Client: The target is a winged helix-turn-helix domain-containing protein from Bacteroidales: MIKNEIGLSAGDLYSLLSQKGSLSLRKIGELTRNKESVIYLTIGWLLRENKISVIEQNGEWVFELKESLSNIYY

The starting antibody Fv is: VH: QVQLVQSGAEVKKPGESLKISCKGSGYTFTDYDLGWVRQKPGKGLEWVGIINPEKGLIRYSPSFQGLVTFSADKSSSTAYLQWSSLQASDTAIYYCARFAVERYQLYLDVWGQGTTVTVSS VL: QSVLTQPPSASGTPGQRVTISCSGGSSNIRALLINWYQQLPATAPKLLIYNDDNRPSGVSDRFSGSKSGTSASLAISGLQSVDEADYFCAAWLVWRKIYLFGGGTKLTVL

Backbone model:
């Protein structure tokens, strides 16, 4: 049950990153309206799957897609 | 004048094969992915799949996997949809449509006129 | 199961503003960008709105799109008899790699 919720949330975050290009942790909270714990688990899921990368900009973490275009559509 | 022009209507019997075409003009054919969409009589739109004419990459909708085959000929700017063995349930209008993209998000900006396929005994 | 839900029908009189909704049901609409297609009787579909609220050139400014956190809407202002058609919302589901259409809304102009 909780594992399915995190899997669905990971898809949503991935979709939002594809729309916005990159998102800070704060912006992820604003856009998804998820609990902080769900956000961190979702980020962890995508990082482990090698779907996103993280960089530090202006003192905060920023996340962005790591997929090739062919992997996004095919 | 971006256009997609599809081949004419087809009347077939169950078990026959069929290949229909979609020719693009007025744009660089290999710069855009192409989609196929089915519409059964009196019903809504169903995505059949997508093809990249440049790289030959293909993705079928799960409900069409194994039922149809896509191909494209870059030199003639033409994409194809084919069946090895038609069934009565394949009776529908089949559209090709060009996928435009913005920030990884796909939408269908130009549509062909449709090819009516009728499969009956 | 991922679906985009539209009312099966809508109606209005000439000059009115009408809206057609598209909701995600089990799909999170706030994570999707919604496109809208018009299908006039016996014709191919035509793009009206892409990525929630963008109107391609050649589409009348009587058509507009919007999205709240729970649904997307197509609005038609100054309703005309030529607007009588089927309207479909649609979205690319990036995570599932499918292009999903709503069930369509038949608009009747009274």
């Amino acid at each position: 049950m909780i594992k399915n919720e995190i899997g669905l949330s990971a898809g949503d975050l991935y979709s939002l990153l594809s729309q916005k290009g990159s998102l800070s942790l704060r912006k992820i909270g604003e856009l998804t309206r998820n609990k902080e714990s769900v956000i961190y688990l979702t980020i962890g899921w995508l990082l482990r799957e090698n779907k996103i990368s993280v960089i530090e900009q202006n003192g905060e973490w920023v996340f962005e897609l790591k997929e090739s275009l062919s992997n996004i559509y095919y | 004048q971006v256009q997609l022009v599809q081949s004419g209507a087809e009347v077939k019997k169950p078990g026959e094969s069929l290949k229909i075409s979609c020719k693009g003009s007025g744009y660089t054919f290999t710069d855009y992915d192409l989609g196929w969409v089915r519409q059964k009589p009196g019903k809504g739109l169903e995505w059949v799949g997508i093809i990249n004419p440049e790289k030959g990459l293909i993705r079928y909708s799960p409900s069409f996997q194994g039922l149809v085959t896509f191909s494209a000929d870059k030199s003639s700017s033409t994409a194809y949809l084919q069946w090895s063995s038609l069934q009565a349930s394949d009776t529908a209008i089949y559209y090709c449509a060009r996928f435009a993209v913005e920030r990884y998000q796909l939408y269908l900006d130009v549509w062909g006129q449709g090819t009516t396929v009728t499969v009956s005994s | 199961q991922s679906v985009l839900t539209q009312p099966p029908s809508a109606s209005g009189t000439p000059g009115q503003r009408v809206t057609i909704s598209c909701s995600g049901g089990s799909s999170n609409i706030r994570a999707l960008l919604i496109n809208w297609y018009q299908q006039l009787p016996a014709t191919a579909p035509k793009l009206l709105i892409y990525n929630d609220d963008n109107r391609p050139s050649g589409v009348s400014d009587r058509f507009s799109g919007s999205k709240s956190g729970t649904s997307a809407s197509l609005a038609i202002s100054g309703l005309q008899s030529v607007d009588e058609a089927d309207y479909f919302c649609a979205a690319w589901l990036v995570w599932r790699k499918i292009y999903l259409f709503g069930g369509g809304t038949k608009l009747t102009v009274l």

Where do they meet?

Consultant: Heavy-chain D33, I50, N52, L57 and R59 surround the target's terminal Y74, while heavy-chain V101 and L106 and light-chain W92 meet target Y73. Light-chain loops also cover the target helix bearing G11, Y14 and Q19. Numbering is sequential along each chain. All structures and outcomes here are computed, not measured.

Client: How does a candidate with heavy-chain L108→M and light-chain W95→Y fare?

Consultant: Predicted binding is stronger, and it becomes the working design. Light-chain Y95 keeps tryptophan's contacts with target G11, Y14 and L46, adds A10, and hydrogen-bonds to W45 and E49, although light-chain N28 loses its bond to target D12. Heavy-chain 108 makes no lasting contact either way, so tyrosine's hydroxyl is the likelier cause.

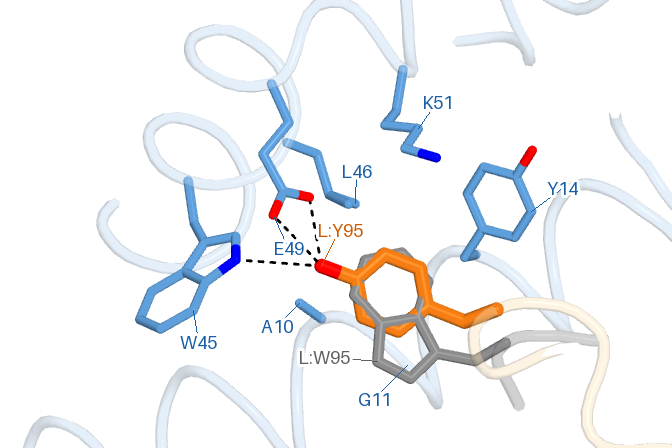
Light-chain W95→Y, old side chain gray and new orange, with target residues including Y14, W45 and E49 in blue. In every panel, a dashed line is a polar contact in that particular model; the text follows the consensus of the predictions, so the two can differ.

Client: What about heavy-chain M108→L with light-chain R30→E, Y95→W and I98→V?

Consultant: The calculation disfavors it. Light-chain E30 removes a positive charge beside target R33, but W95 gives up the bonds to target W45 and E49, which may matter more. The other changed residues have no stable target contact.

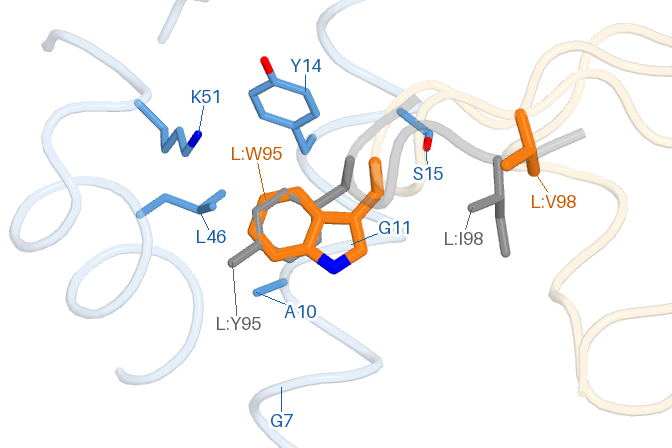
Light-chain Y95→W and I98→V, with target G11, Y14 and L46.

Client: And heavy-chain D33→F with light-chain L33→H?

Consultant: Predicted binding is far weaker, and no reliable pose emerges. Phenylalanine cannot reproduce aspartate's hydrogen bond to target Y74, and histidine replaces a leucine resting against target Q19. Either could be responsible.

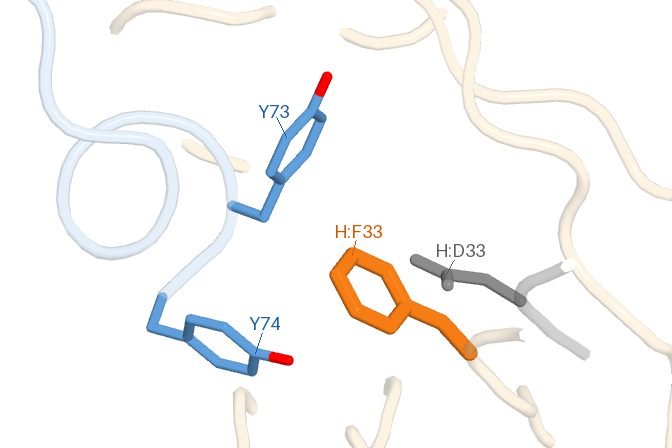
Heavy-chain D33→F, with target Y73 and Y74.

Client: Heavy-chain I51→F with light-chain Y95→H?

Consultant: This is predicted to impair binding, and the placement is uncertain. Histidine may be too short to bond with target W45 and E49 as tyrosine does. Heavy-chain I51 only grazes target Y74, but a bulkier residue could disturb its neighbors.

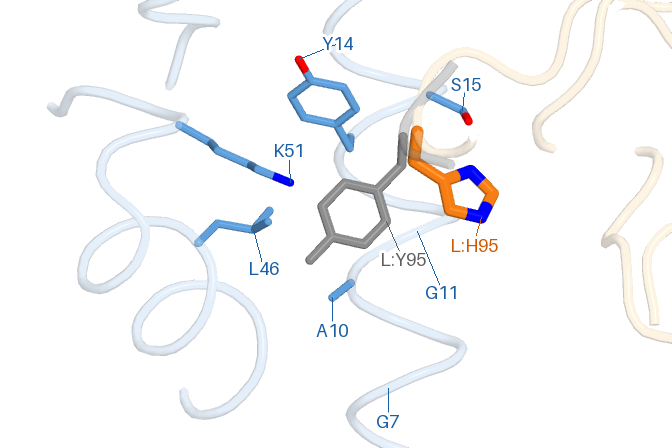
Light-chain Y95→H, with target G11, Y14 and L46.

Client: What happens with heavy-chain N52→E and R59→F?

Consultant: Predicted binding is weaker. Both positions trade contact with target Y74 for Y73, and heavy-chain D33 and I50 switch likewise. This suggests the cluster is better suited to holding the terminal tyrosine.

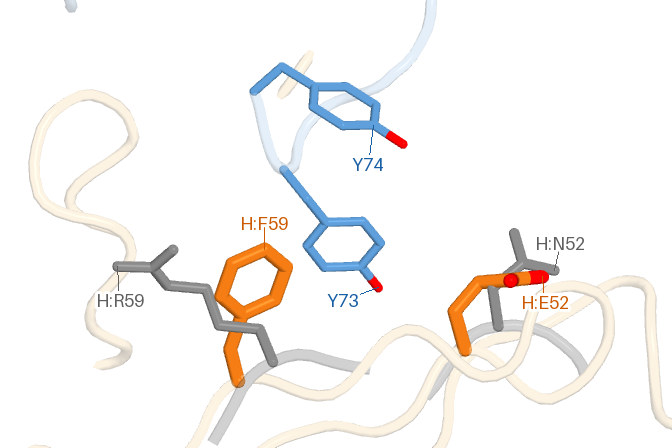
Heavy-chain R59→F and N52→E, with target Y73 and Y74.

Client: How about heavy-chain V101→A and Y104→S with light-chain R30→H and L32→I?

Consultant: Predicted binding is about the same, so the working design stays. Heavy-chain A101 still meets target Y73, while S104 keeps target S18 but loses E67, L69 and I72. Light-chain H30 and I32 merely brush the target. Less repulsion from target R33, or a new backbone bond from heavy-chain I51 to target Y74, may offset the losses.

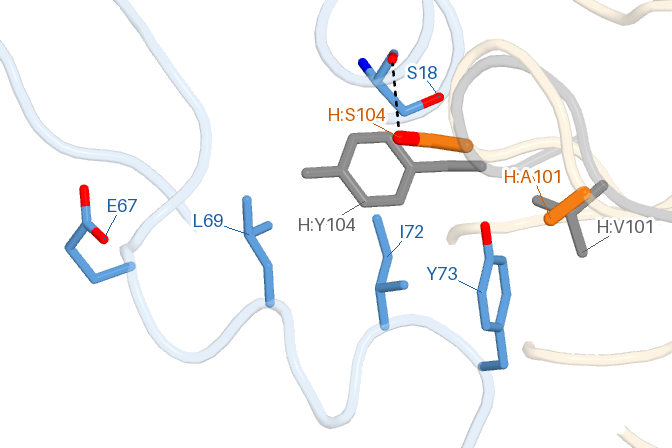
Heavy-chain Y104→S and V101→A, with target S18, E67 and Y73.

Client: Light-chain L33→N and Y95→T?

Consultant: The calculation strongly disfavors the pair and yields no trustworthy pose. Threonine probably cannot fill the ring's place against target Y14 and L46, and asparagine offers target Q19 less nonpolar surface than leucine.

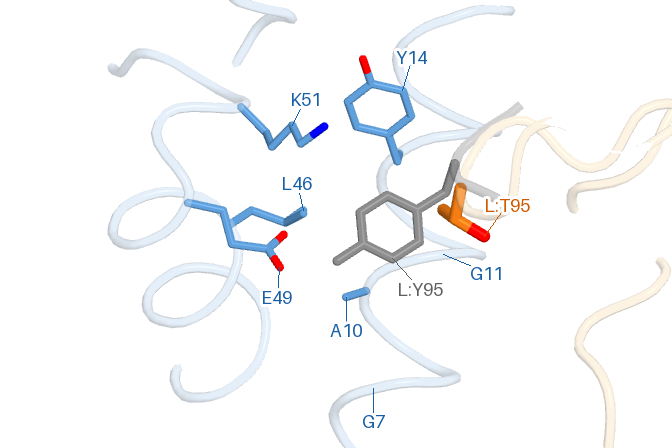
Light-chain Y95→T laid onto the working design's pose, with target Y14, L46 and E49.

Client: And light-chain N28→K with R30→M?

Consultant: Predicted binding is essentially unchanged, and neither is kept. Lysine hydrogen-bonds with target D12, T32 and N34, where asparagine hardly makes contact. Methionine sheds both arginine's repulsion and its packing with target R33. The contacts do not explain why the added bonds bring no gain.

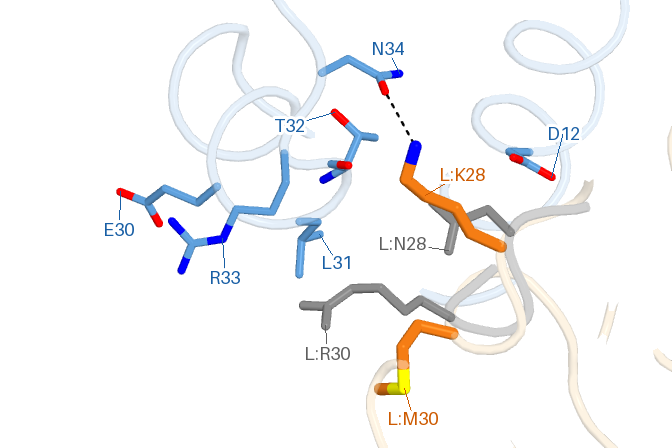
Light-chain N28→K and R30→M, with target D12, T32, R33 and N34.

Client: Heavy-chain L106→M with light-chain Y95→D?

Consultant: This is predicted to impair binding severely, leaving no dependable pose. Aspartate removes the ring and would put negative charge near target E49, a plausible penalty. Methionine could also disturb the fit that leucine has against target Y73.

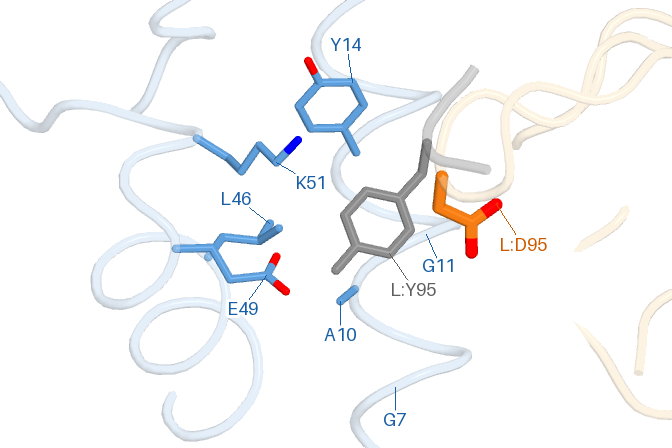
Light-chain Y95→D overlaid on the working design's pose, with target Y14, L46 and E49.

Client: What of heavy-chain I50→L, V101→E and Y104→H with light-chain W92→Y?

Consultant: The calculation favors this candidate, and all four changes carry forward. Heavy-chain E101 keeps valine's packing against target Y73 and adds a hydrogen bond, as suits a carboxylate beside a tyrosine. Heavy-chain L50 still meets target Y74, and light-chain Y92 still meets target Y73. Heavy-chain H104 retains only target L69. The glutamate may drive the gain, but no change is isolated.

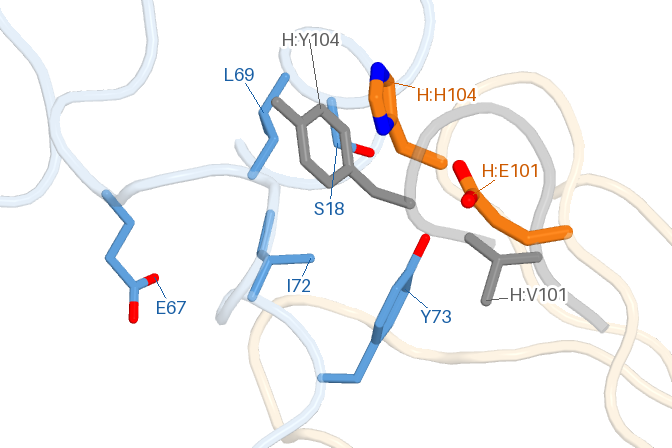
Heavy-chain Y104→H and V101→E, with target L69, I72 and Y73.

Client: Heavy-chain L57→V with light-chain Y95→R?

Consultant: Predicted binding is much weaker, with the pose unresolved. Arginine might pair with target E49, but probably replaces the ring poorly against G11 and Y14. The shorter valine may also lose leucine's contact with target Y74.

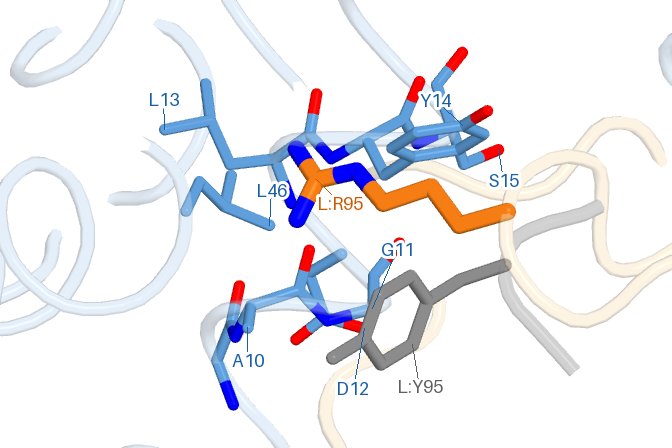
Light-chain Y95→R placed on the working design's pose, with target G11, Y14 and L46.

Client: How about light-chain N28→K, A31→Y, Y92→E and V94→F?

Consultant: They are heavily disfavored by the calculation, which settles on no clear pose. Light-chain A31 sits against target D12 and L16, its backbone bonded to S15 and Q19, so tyrosine may crowd that helix. Phenylalanine could likewise crowd target Y14, while glutamate removes a ring from beside target Y73.

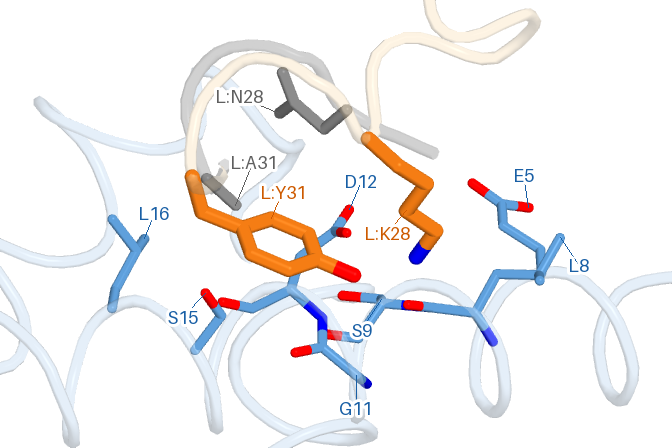
Light-chain A31→Y and N28→K laid onto the working design's pose, with target D12, S15 and L16.

Client: Heavy-chain I50 is now leucine. What about heavy-chain L50→D and N52→D?

Consultant: They are predicted to impair binding. The pose shifts, both positions release target Y74, and heavy-chain D52 meets target I72 instead. Heavy-chain D33 and E101 lose their bonds to the target's Y74 and Y73. Clustered acids may repel each other and the target's terminal carboxylate.

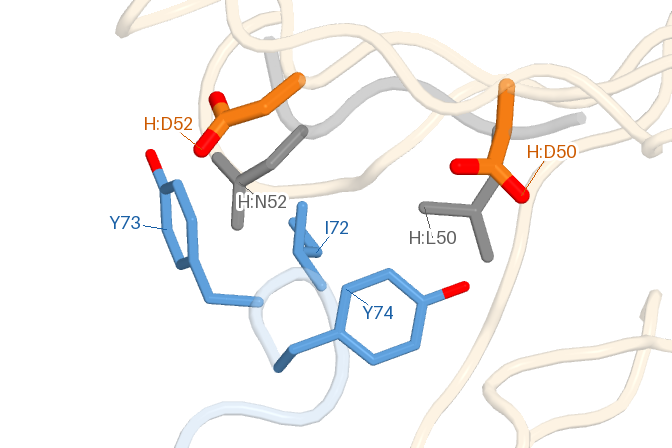
Heavy-chain N52→D and L50→D, with target I72, Y73 and Y74.

Client: Heavy-chain E101→I with light-chain Y95→K?

Consultant: Predicted binding is far weaker, and the new contacts cannot be read reliably. Isoleucine cannot keep glutamate's hydrogen bond to target Y73, and lysine lacks a flat face for target Y14 and L46. Both losses may contribute.

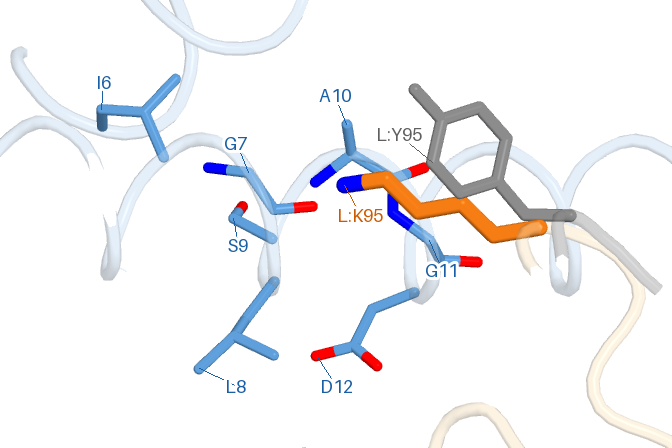
Light-chain Y95→K overlaid on the working design's pose, with target G7, A10 and G11.

Client: And heavy-chain R103→K with H104→Y?

Consultant: The pair is predicted to improve binding and joins the working design. Where histidine meets only target L69, tyrosine lies against S18, L65, I72 and Y73 and hydrogen-bonds to E67. Light-chain Y92 trades its packing against target Y73 for a bond to the I72 backbone. Lysine, like arginine, only skims the target, so tyrosine seems the likelier contributor.

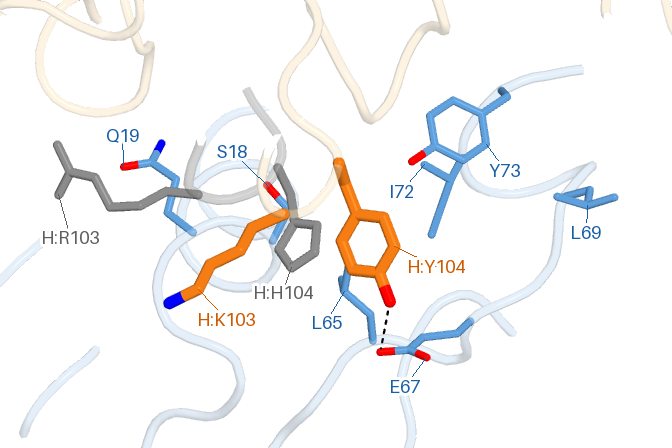
Heavy-chain H104→Y and R103→K, with target S18, L65, E67, I72 and Y73.

Client: Which design comes out best overall?

Consultant: This working design: VH: QVQLVQSGAEVKKPGESLKISCKGSGYTFTDYDLGWVRQKPGKGLEWVGLINPEKGLIRYSPSFQGLVTFSADKSSSTAYLQWSSLQASDTAIYYCARFAEEKYQLYMDVWGQGTTVTVSS VL: QSVLTQPPSASGTPGQRVTISCSGGSSNIRALLINWYQQLPATAPKLLIYNDDNRPSGVSDRFSGSKSGTSASLAISGLQSVDEADYFCAAYLVYRKIYLFGGGTKLTVL

It carries heavy-chain I50→L, V101→E, R103→K and L108→M, and light-chain W92→Y and W95→Y. Predicted binding is far stronger than at the start, with moderate confidence in the modelled interface.

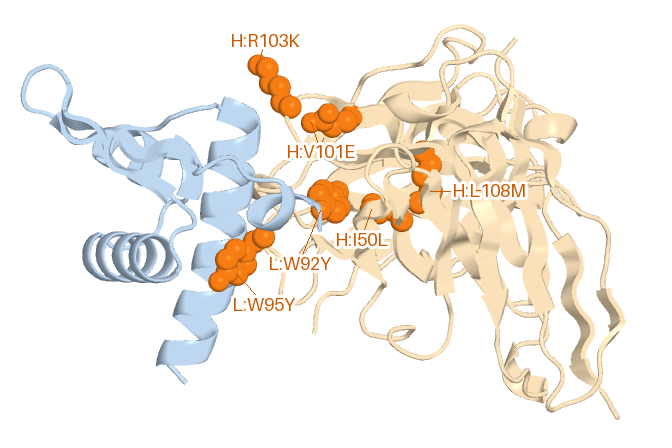
The final complex, target pale blue and binder pale orange, with side chains that differ from the start as orange spheres.

Client: So what does this target want from a binder?

Consultant: The predictions favor tyrosine at light-chain 95, packed against target G11, Y14 and L46 and bonded to W45 and E49. Every candidate replacing it fares worse, though each includes other changes.

They also favor enclosing the target's tail. For target Y74, heavy-chain D33 and N52 supply hydrogen bonds while L50, L57 and R59 supply packing. For target Y73, heavy-chain E101 offers a hydrogen-bond acceptor and L106 a nonpolar surface. Tyrosine at heavy-chain 104 suits the final design, though other combinations tolerate smaller residues.

The calculations suggest keeping light-chain A31 and V94 small, and avoiding extra acids at heavy-chain 50 and 52. Reworking light-chain 28 and 30 to add bonds or remove repulsion brings no predicted gain.